Designing an antibody Fv against a DUF1496 domain-containing protein

A protein surface that mixes charged, polar and nonpolar groups poses a problem of compensation: a binder must cover the nonpolar parts while replacing the hydrogen bonds that buried polar groups once made with water. The target here, a DUF1496 domain-containing protein from Pseudomonadota, offers such a site, with several glutamates among serines, tyrosines, basic residues and aliphatic side chains. All structures and binding effects described here are computed predictions, and none is measured.

Target sequence: MPETHDAPHVGAPDPELKNSPVFDEADDGYLSLDLELESSACYFNGESYAIGQYVCSGDELLRCEEKGVWIREGSCHKD

Starting design: VH: QITLKESGPTLVKPTQTLTLTCTVSGFSLTDYHVHWIRQPPGKALEWLGVIWRRGLKDYNAAFMSRLTITKDNSKNQVVLTMNNMDPVDTATYYCARSGDYSEALDYWGQGTLVTVSS VL: DIQMTQSPSSLSASVGDRVTITCKASQDIDKFLAWYQQKPGKAPKLLIYDASTLQTGVPDRFSGSGYGTDFTFTISSLQPEDIATYFCQQTLSSPHTFGQGTKLEIK

In silico complex, binder last:
Amino acid sequence: MPETHDAPHVGAPDPELKNSPVFDEADDGYLSLDLELESSACYFNGESYAIGQYVCSGDELLRCEEKGVWIREGSCHKD
Amino acid sequence: QITLKESGPTLVKPTQTLTLTCTVSGFSLTDYHVHWIRQPPGKALEWLGVIWRRGLKDYNAAFMSRLTITKDNSKNQVVLTMNNMDPVDTATYYCARSGDYSEALDYWGQGTLVTVSS
Amino acid sequence: DIQMTQSPSSLSASVGDRVTITCKASQDIDKFLAWYQQKPGKAPKLLIYDASTLQTGVPDRFSGSGYGTDFTFTISSLQPEDIATYFCQQTLSSPHTFGQGTKLEIK
């Protein structure tokens, strides 16, 4: 159930800042990563977010999930 | 009302396998994470592991060789299995919830004391 | 593993006193620290998460601060019902380790 959130708009990822990896909702490639980890936080342009928090990057709604990854969960709502 | 409740045997012999069930109510296991924590009498809390809402698991490496966490979302149950129990494993075992915009444990079960002795 | 060291291990204070407990992480944990209260025979109760955010329903005499490795928990005016053991926990990475606890008694 996609939620309408007032997720903070964070812009495009800056490659010089800390950014957690982004995956599509149907993509489970991150599940094959080393399970001895990891972070329970996500980073976007150096700012930290807890699991379950959302951000808007451009038109993409991202949710922080386990292993410290962003999952694309649809489009941000229009203003 | 959000609740978690641990159930299972309270007395286990050394070398036996412990199985504890955490039954949850008031929230869905597809939306929140469940952790297992134990506390030996008079001692600090020890984090054992977590099963996240999407089904991934993470274990404390100190217990990883003998610890398994599984869940059944439709039954609202999370199961802890710990092999080869030893008297040092005597503790109160808790299940607790996280994932409400934090990995802090906002709801805990009442706990169940498991005694390991001959 | 990230080690969490609490200070002091125990303390006694009078009703109305300001009480401070510290927690130090062995490596940078950002803001990802929680504080719990545990009364004898009971499960812990979450008071504070993300270092300084008060859990819903928790009295505002409880507060937390810190970032990185050094964190502080404060009771601004101690009440008789605050007798308990207090624990910190880092919530950044597995294993989500706890401090050893601080036992608080009322004089």
């Amino acid at each position: 159930m996609p939620e309408t959130h007032d997720a903070p708009h964070v812009g495009a990822p800056d490659p010089e800042l800390k950014n957690s990896p982004v995956f599509d909702e149907a993509d489970d490639g991150y599940l094959s990563l080393d399970l001895e980890l990891e972070s329970s936080a996500c980073y976007f342009n150096g700012e930290s977010y807890a699991i379950g928090q959302y951000v808007c990057s451009g038109d993409e709604l991202l949710r922080c999930e386990e292993k410290g990854v962003w999952i694309r969960e649809g489009s941000c709502h229009k203003d | 009302q959000i609740t978690l409740k641990e159930s299972g045997p309270t007395l286990v012999k050394p070398t036996q396998t412990l199985t504890l069930t955490c039954t949850v109510s008031g929230f869905s296991l597809t939306d929140y994470h469940v952790h297992w924590i134990r506390q030996p009498p008079g001692k600090a809390l020890e984090w054992l592991g977590v099963i996240w809402r999407r089904g991934l698991k993470d274990y404390n490496a100190a217990f990883m060789s003998r610890l398994t966490i599984t869940k059944d979302n439709s039954k609202n149950q999370v199961v802890l299995t710990m092999n080869n129990m030893d008297p040092v494993d005597t503790a109160t075992y808790y299940c607790a919830r996280s994932g409400d915009y934090s990995e802090a444990l906002d709801y805990w079960g009442q706990g169940t004391l498991v005694t390991v002795s001959s | 593993d990230i080690q969490m060291t609490q200070s002091p291990s125990s303390l006694s204070a009078s009703v109305g006193d300001r009480v401070t407990i510290t927690c130090k992480a062995s490596q940078d944990i950002d803001k990802f620290l929680a504080w719990y209260q545990q009364k004898p025979g009971k499960a812990p109760k979450l008071l504070i998460y993300d270092a300084s955010t008060l859990q819903t329903g928790v009295p505002d005499r409880f507060s937390g601060s810190g970032y990185g490795t050094d964190f502080t928990f404060t009771i601004s005016s101690l009440q008789p019902e605050d007798i308990a053991t207090y624990f910190c926990q880092q919530t950044l990475s597995s294993p989500h380790t706890f401090g050893q606890g601080t036992k608080l008694e009322i004089k």

Binder residues carry the prefix H: for the heavy chain or L: for the light chain, and target residues carry none. Numbering is sequential along each chain and follows no antibody scheme. Each candidate is made from, and compared with, the best design so far, called the working design.

Candidate 1. L:Lys31 to Thr, L:Leu92 to Tyr and L:His96 to Leu give a candidate that is inferior by the score. Neither it nor the starting design can be placed reliably on the target, so no contacts explain the difference. The starting design remains the working design.

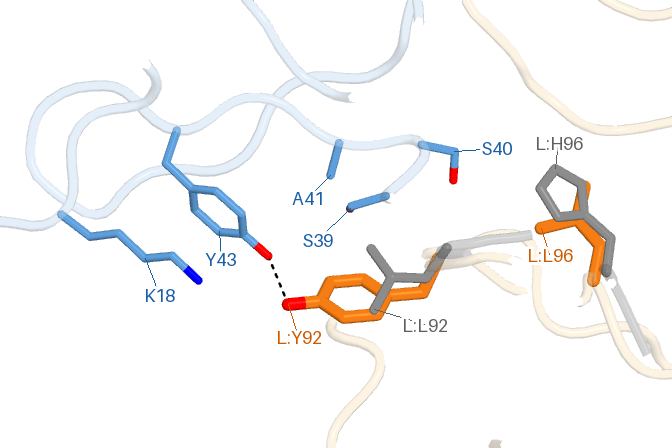
L:Leu92 to Tyr and L:His96 to Leu, with old side chains in gray, new ones in orange, and target residues including Ser39, Ser40 and Ala41 in blue. Dashes in these pictures mark polar contacts in a single prediction; the text counts only contacts that most of the models share.

Candidate 2. With H:Glu103 to Asn, in CDR-H3, predicted binding is stronger. A credible pose emerges, in which the asparagine hydrogen-bonds to the backbone of Ser40 and Ile51 and rests against Ala50. An amide can both donate and accept hydrogen bonds, and probably suits this spot better than a carboxylate, which only accepts them and is costly to bury. The change is carried forward.

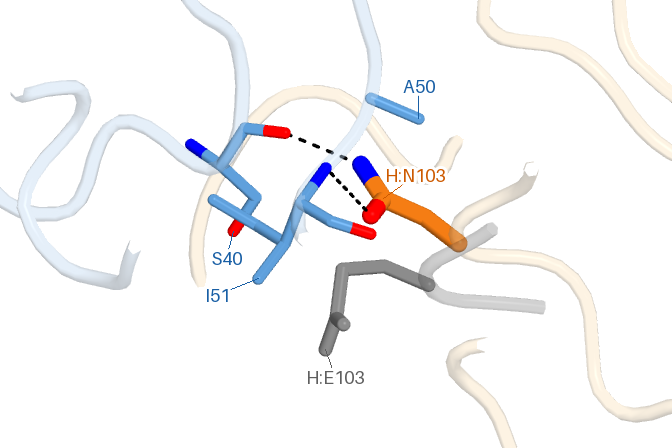
H:Glu103 to Asn, with target Ser40, Ala50 and Ile51.

Candidate 3. L:Gln55 to Glu, in CDR-L2, leaves predicted binding about the same. Neither residue makes a lasting contact with the target, so the added charge presumably has little to act on. The change is not kept.

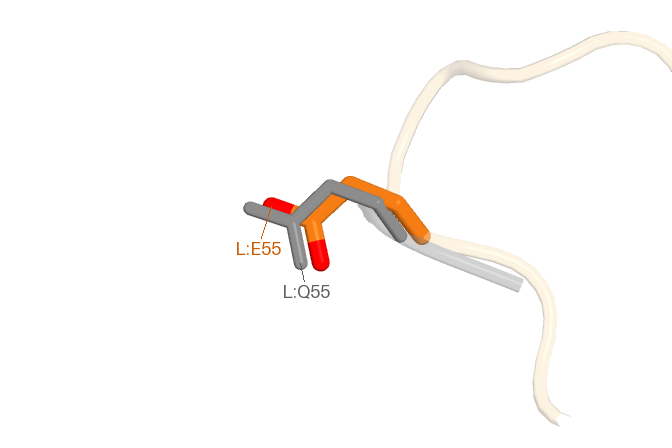
L:Gln55 to Glu, with no target residue near enough to draw.

Candidate 4. With H:His33 to Met, H:Asn103 to Leu and L:Asp30 to Asn, the modelled interface deteriorates. The pose shifts, and H:Met33 lacks the histidine's contact with Ile51. H:Leu103 lies against Gln53, but its hydrocarbon side chain cannot make the asparagine's hydrogen bonds. L:Asn30 only grazes Tyr43 and Ser48, to which the aspartate hydrogen-bonds. Any of these losses could contribute, and the changes are discarded.

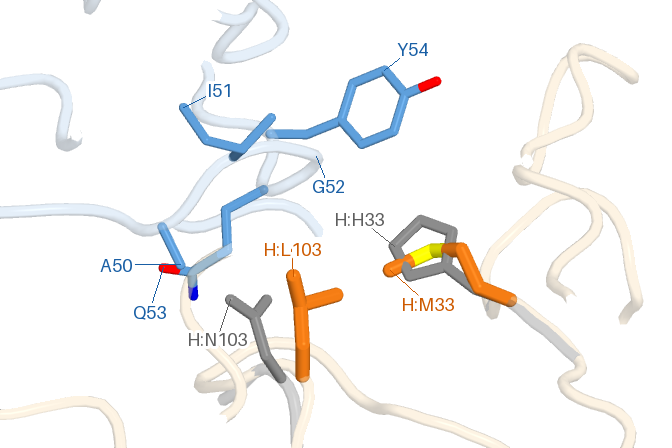
H:Asn103 to Leu and H:His33 to Met, with the old binder overlaid on the new pose beside target Ala50, Ile51 and Gln53.

Candidate 5. L:Phe32 to Met, L:Leu92 to Tyr and L:Ser94 to Thr make predicted binding far weaker, and no reliable pose remains. In the working design, L:Phe32 covers Ala41, Ser48, Tyr49 and Ala50, while L:Leu92 and L:Ser94 form backbone-to-backbone hydrogen bonds with Ser40 and Glu38, respectively. Losing the flat ring may matter, as may reshaping the CDR-L3 backbone. None of the changes is kept.

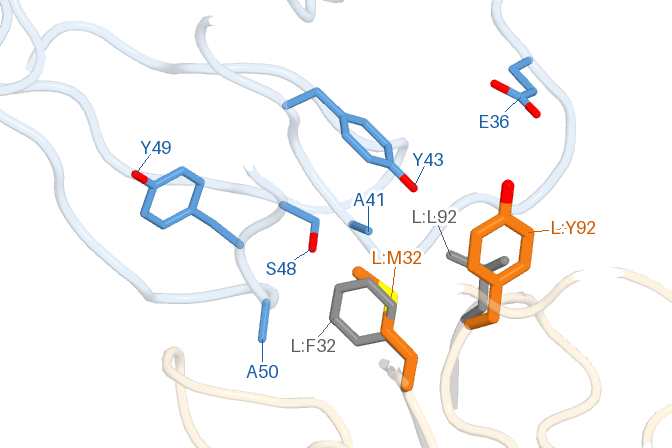
L:Phe32 to Met and L:Leu92 to Tyr, overlaid on the earlier pose beside target Ala41, Tyr43, Ser48, Tyr49 and Ala50.

Candidate 6. H:Ser102 to Lys is predicted to be tolerated, without benefit. The serine brushes Ala50 and Ile51, whereas the lysine finds no consistent partner. Elsewhere, H:Asp58 gains a salt bridge with Lys67, and H:Asp100 gains one with Arg63 and a contact with Gly52. These gains may be offset by lost hydrogen bonds to the Ile51 and Ser48 backbone and lost packing against Tyr49. The serine stays.

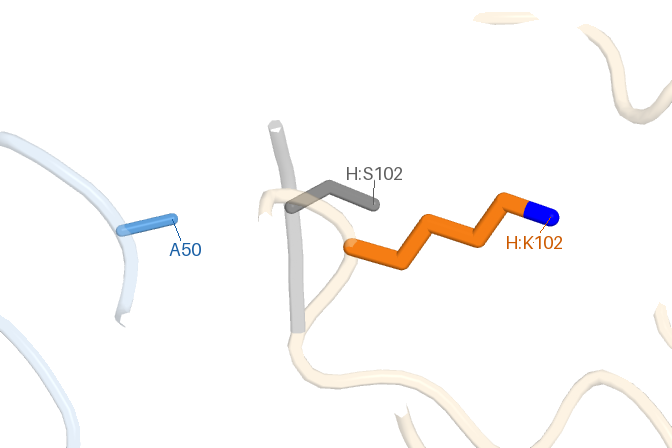
H:Ser102 to Lys, with target Ala50.

Candidate 7. H:Tyr101 to Leu is roughly level with the working design by the score. The tyrosine skims Ala50 and Gln53, while the leucine hydrogen-bonds to Gln53 through its own backbone, and H:Arg54 gains a salt bridge with Asp28. The aromatic ring appears dispensable, but the change is not adopted.

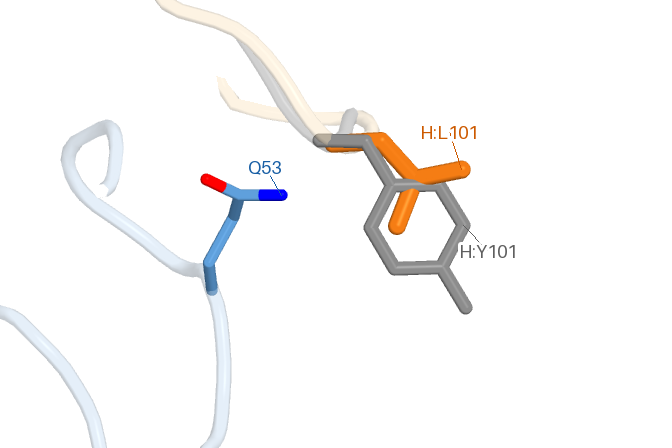
H:Tyr101 to Leu, with target Gln53.

Candidate 8. H:Asp100 to Glu has little effect on predicted binding. The charge is conserved, and neither acid engages the target steadily. A new contact between H:Asp31 and Met1 brings no evident benefit, and the working design stands.

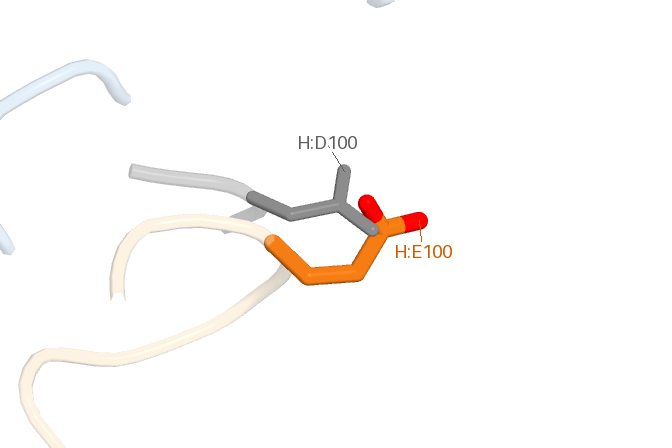
H:Asp100 to Glu, with no target residue within drawing range.

Candidate 9. H:Trp52 to Tyr, H:Asn103 to Glu and L:Asp30 to Asn are together predicted to be highly damaging. The candidate has no dependable pose. It gives up the indole that lies against Ile51 and Glu66, alters the hydrogen-bond partner of Tyr43 and Ser48, and restores the starting glutamate. Candidate 2 makes that glutamate a suspect, although its share is not isolated here. The changes are dropped.

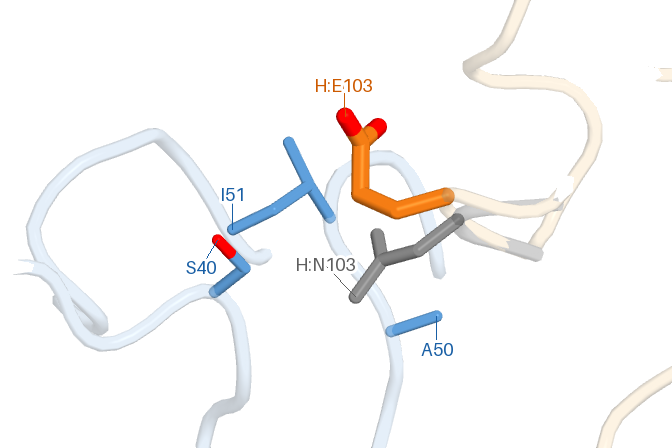
H:Asn103 to Glu, overlaid on the earlier pose beside target Ser40, Ala50 and Ile51.

Candidate 10. With H:Ser102 to Leu, L:Asp30 to Leu and L:Phe32 to Val, the Fv is predicted to bind much more weakly, and its placement becomes uncertain. Leucine cannot reproduce the aspartate's hydrogen bonds to Tyr43 and Ser48, and valine offers less surface than the phenyl ring. These are likelier causes than the loss of the marginal H:Ser102 contacts, but the effects cannot be separated. The working design is retained.

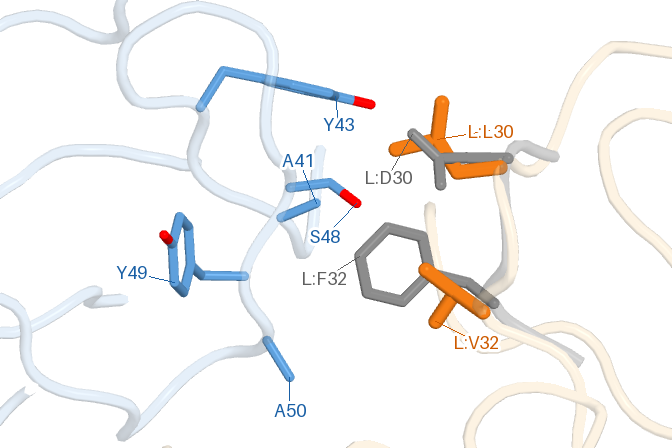
L:Phe32 to Val and L:Asp30 to Leu, overlaid on the earlier pose beside target Ala41, Tyr43, Ser48, Tyr49 and Ala50.

Candidate 11. H:Asp100 to Glu, H:Tyr101 to Leu and H:Asp106 to Ala give a candidate that is far superior by the score. The contacts explain little: H:100 and H:106 have no steady target partner before or after, and H:101 still only skims Ala50 and Gln53. Elsewhere, the H:Asp31 backbone gains a hydrogen bond to Arg63. The first two changes are neutral singly, which points to H:Ala106 or to the combination. Removing a negative charge might help against an acidic target, or might alter the shape of CDR-H3. All three changes are carried forward.

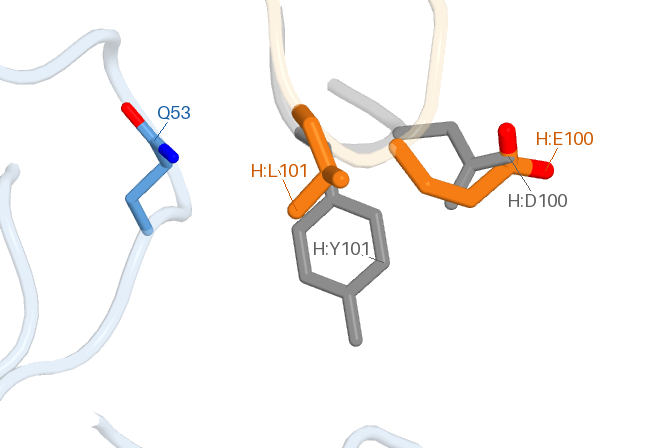
H:Tyr101 to Leu and H:Asp100 to Glu, with target Gln53.

Candidate 12. After H:Trp52 to Asn, H:Arg54 to Val and L:Phe32 to Tyr, the modelled interface deteriorates sharply, leaving no trustworthy pose. CDR-H2 loses both its large ring and the arginine that hydrogen-bonds to Tyr30 and lies against Glu65. Tyrosine preserves the L:32 ring but adds a hydroxyl that may be hard to accommodate. No single change can be blamed, and none is kept.

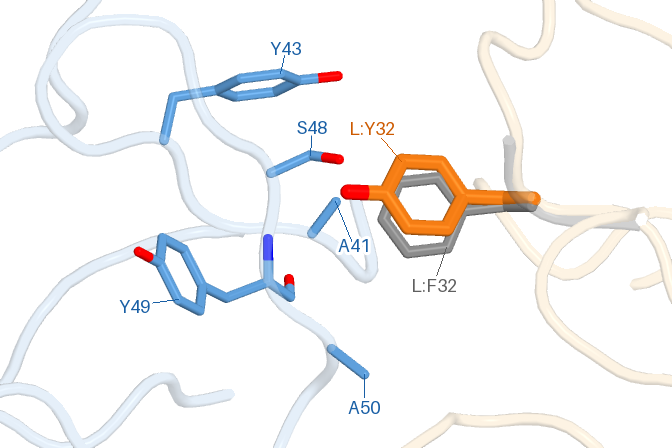
L:Phe32 to Tyr, overlaid on the earlier pose beside target Ala41, Tyr43, Ser48, Tyr49 and Ala50.

Candidate 13. L:Pro95 to Arg makes predicted binding far weaker. Neither residue holds a target contact, but others are affected. L:His96 loses its hydrogen bond to Ser40, L:Lys31 loses its bond to the Ser48 backbone, and L:Ser94 trades packing against Glu38 for a backbone hydrogen bond to Ser40. Proline restricts the backbone and probably holds CDR-L3 in a useful shape. It stays in the working design.

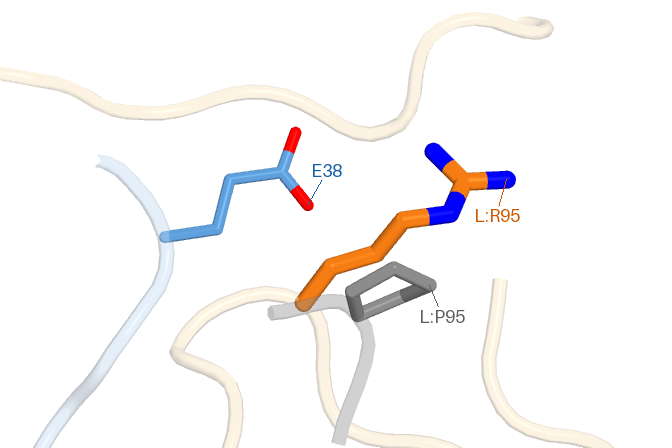
L:Pro95 to Arg, with target Glu38.

Candidate 14. H:Arg53 to Ser, H:Arg54 to Lys and H:Leu101 to Phe are predicted to be severely damaging. Serine forfeits the H:Arg53 salt bridges with Glu65 and Glu73, and H:Lys54 still meets Glu65 but lacks the hydrogen bond to Tyr30. H:Phe101 settles against Gln53, while H:Asn103 loses its hold on Ala50 and Ile51, and H:Asp31 its bond to Arg63. Lost charge pairing is one plausible cause among several. The changes are rejected.

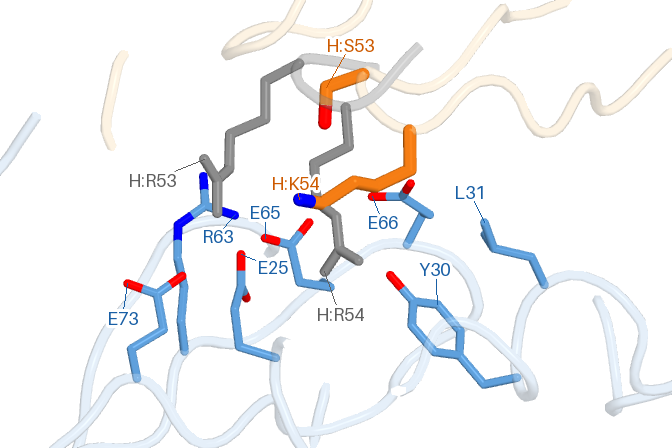
H:Arg54 to Lys and H:Arg53 to Ser, with target residues including Tyr30, Arg63, Glu65 and Glu73.

Candidate 15. With H:Tyr32 to Arg, L:Ile29 to Val and L:Thr91 to Ala, the Fv is predicted to bind more tightly. The contacts do not show why. The tyrosine has no steady partner, and its replacement sits near Arg63, where like charges should repel. L:29 still makes no lasting contact, and L:91 still only brushes Ser40. The three changes enter the working design as a group.

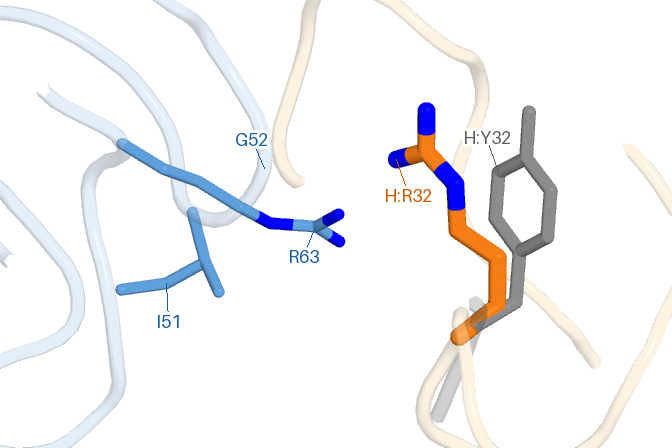
H:Tyr32 to Arg, with target Ile51, Gly52 and Arg63.

Candidate 16. H:Ser102 to Tyr leaves predicted binding essentially unchanged. Both residues make only glancing contact with Ala50. Together with the lysine result, this suggests a peripheral position with room for larger side chains but little to gain from them. The serine is retained.

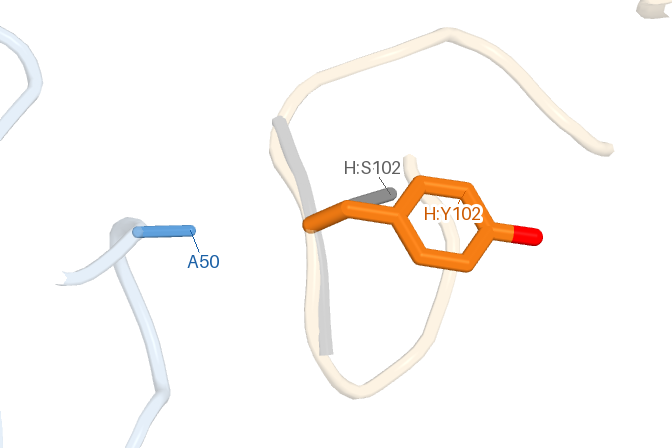
H:Ser102 to Tyr, with target Ala50.

The best design overall is candidate 15, which differs from the start in having H:Arg32, H:Glu100, H:Leu101, H:Asn103, H:Ala106, L:Val29 and L:Ala91. It is far superior to the starting design by the score, although confidence in its modelled interface is only moderate.

Final design: VH: QITLKESGPTLVKPTQTLTLTCTVSGFSLTDRHVHWIRQPPGKALEWLGVIWRRGLKDYNAAFMSRLTITKDNSKNQVVLTMNNMDPVDTATYYCARSGELSNALAYWGQGTLVTVSS VL: DIQMTQSPSSLSASVGDRVTITCKASQDVDKFLAWYQQKPGKAPKLLIYDASTLQTGVPDRFSGSGYGTDFTFTISSLQPEDIATYFCQQALSSPHTFGQGTKLEIK

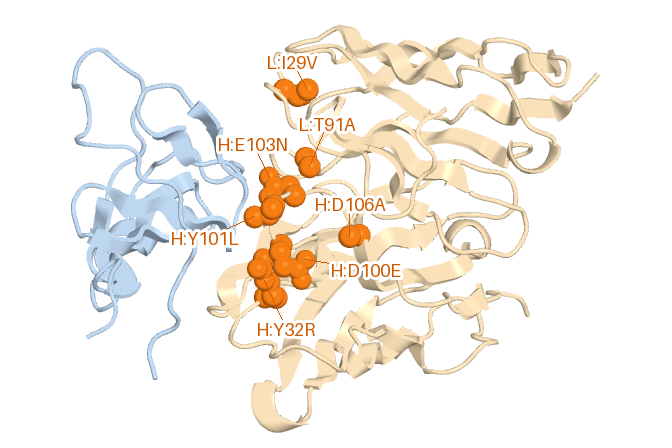
The whole final complex, with the target in pale blue, the binder in pale orange, and side chains that differ from the start as orange spheres.

Against this target, the predictions favor a neutral amide at H:103 that hydrogen-bonds to the backbone of Ser40 and Ile51, and a proline at L:95 that probably supports the CDR-L3 contacts with Glu38 and Ser40. Each of these preferences rests on a change tested alone.

Grouped changes give less direct support to the rest of the interface. In the heavy chain, the predictions favor H:Arg53 for pairing with Glu65 and Glu73, H:Arg54 for donating a hydrogen bond to Tyr30, and the rings of H:His33 and H:Trp52 for covering Ile51. In the light chain, they favor the L:Asp30 carboxylate beside Tyr43 and Ser48, and the L:Phe32 ring over Ala41 and Ser48 through Ala50.

The predictions also favor keeping the changes of candidates 11 and 15 as sets, while the single changes tried at H:100, H:101, H:102 and L:55 make little difference. They argue against an acidic or aliphatic residue at H:103, smaller side chains at H:52 or L:32, and removal of the CDR-H2 arginines. They also caution against assuming that a residue is free to change because it does not touch the target.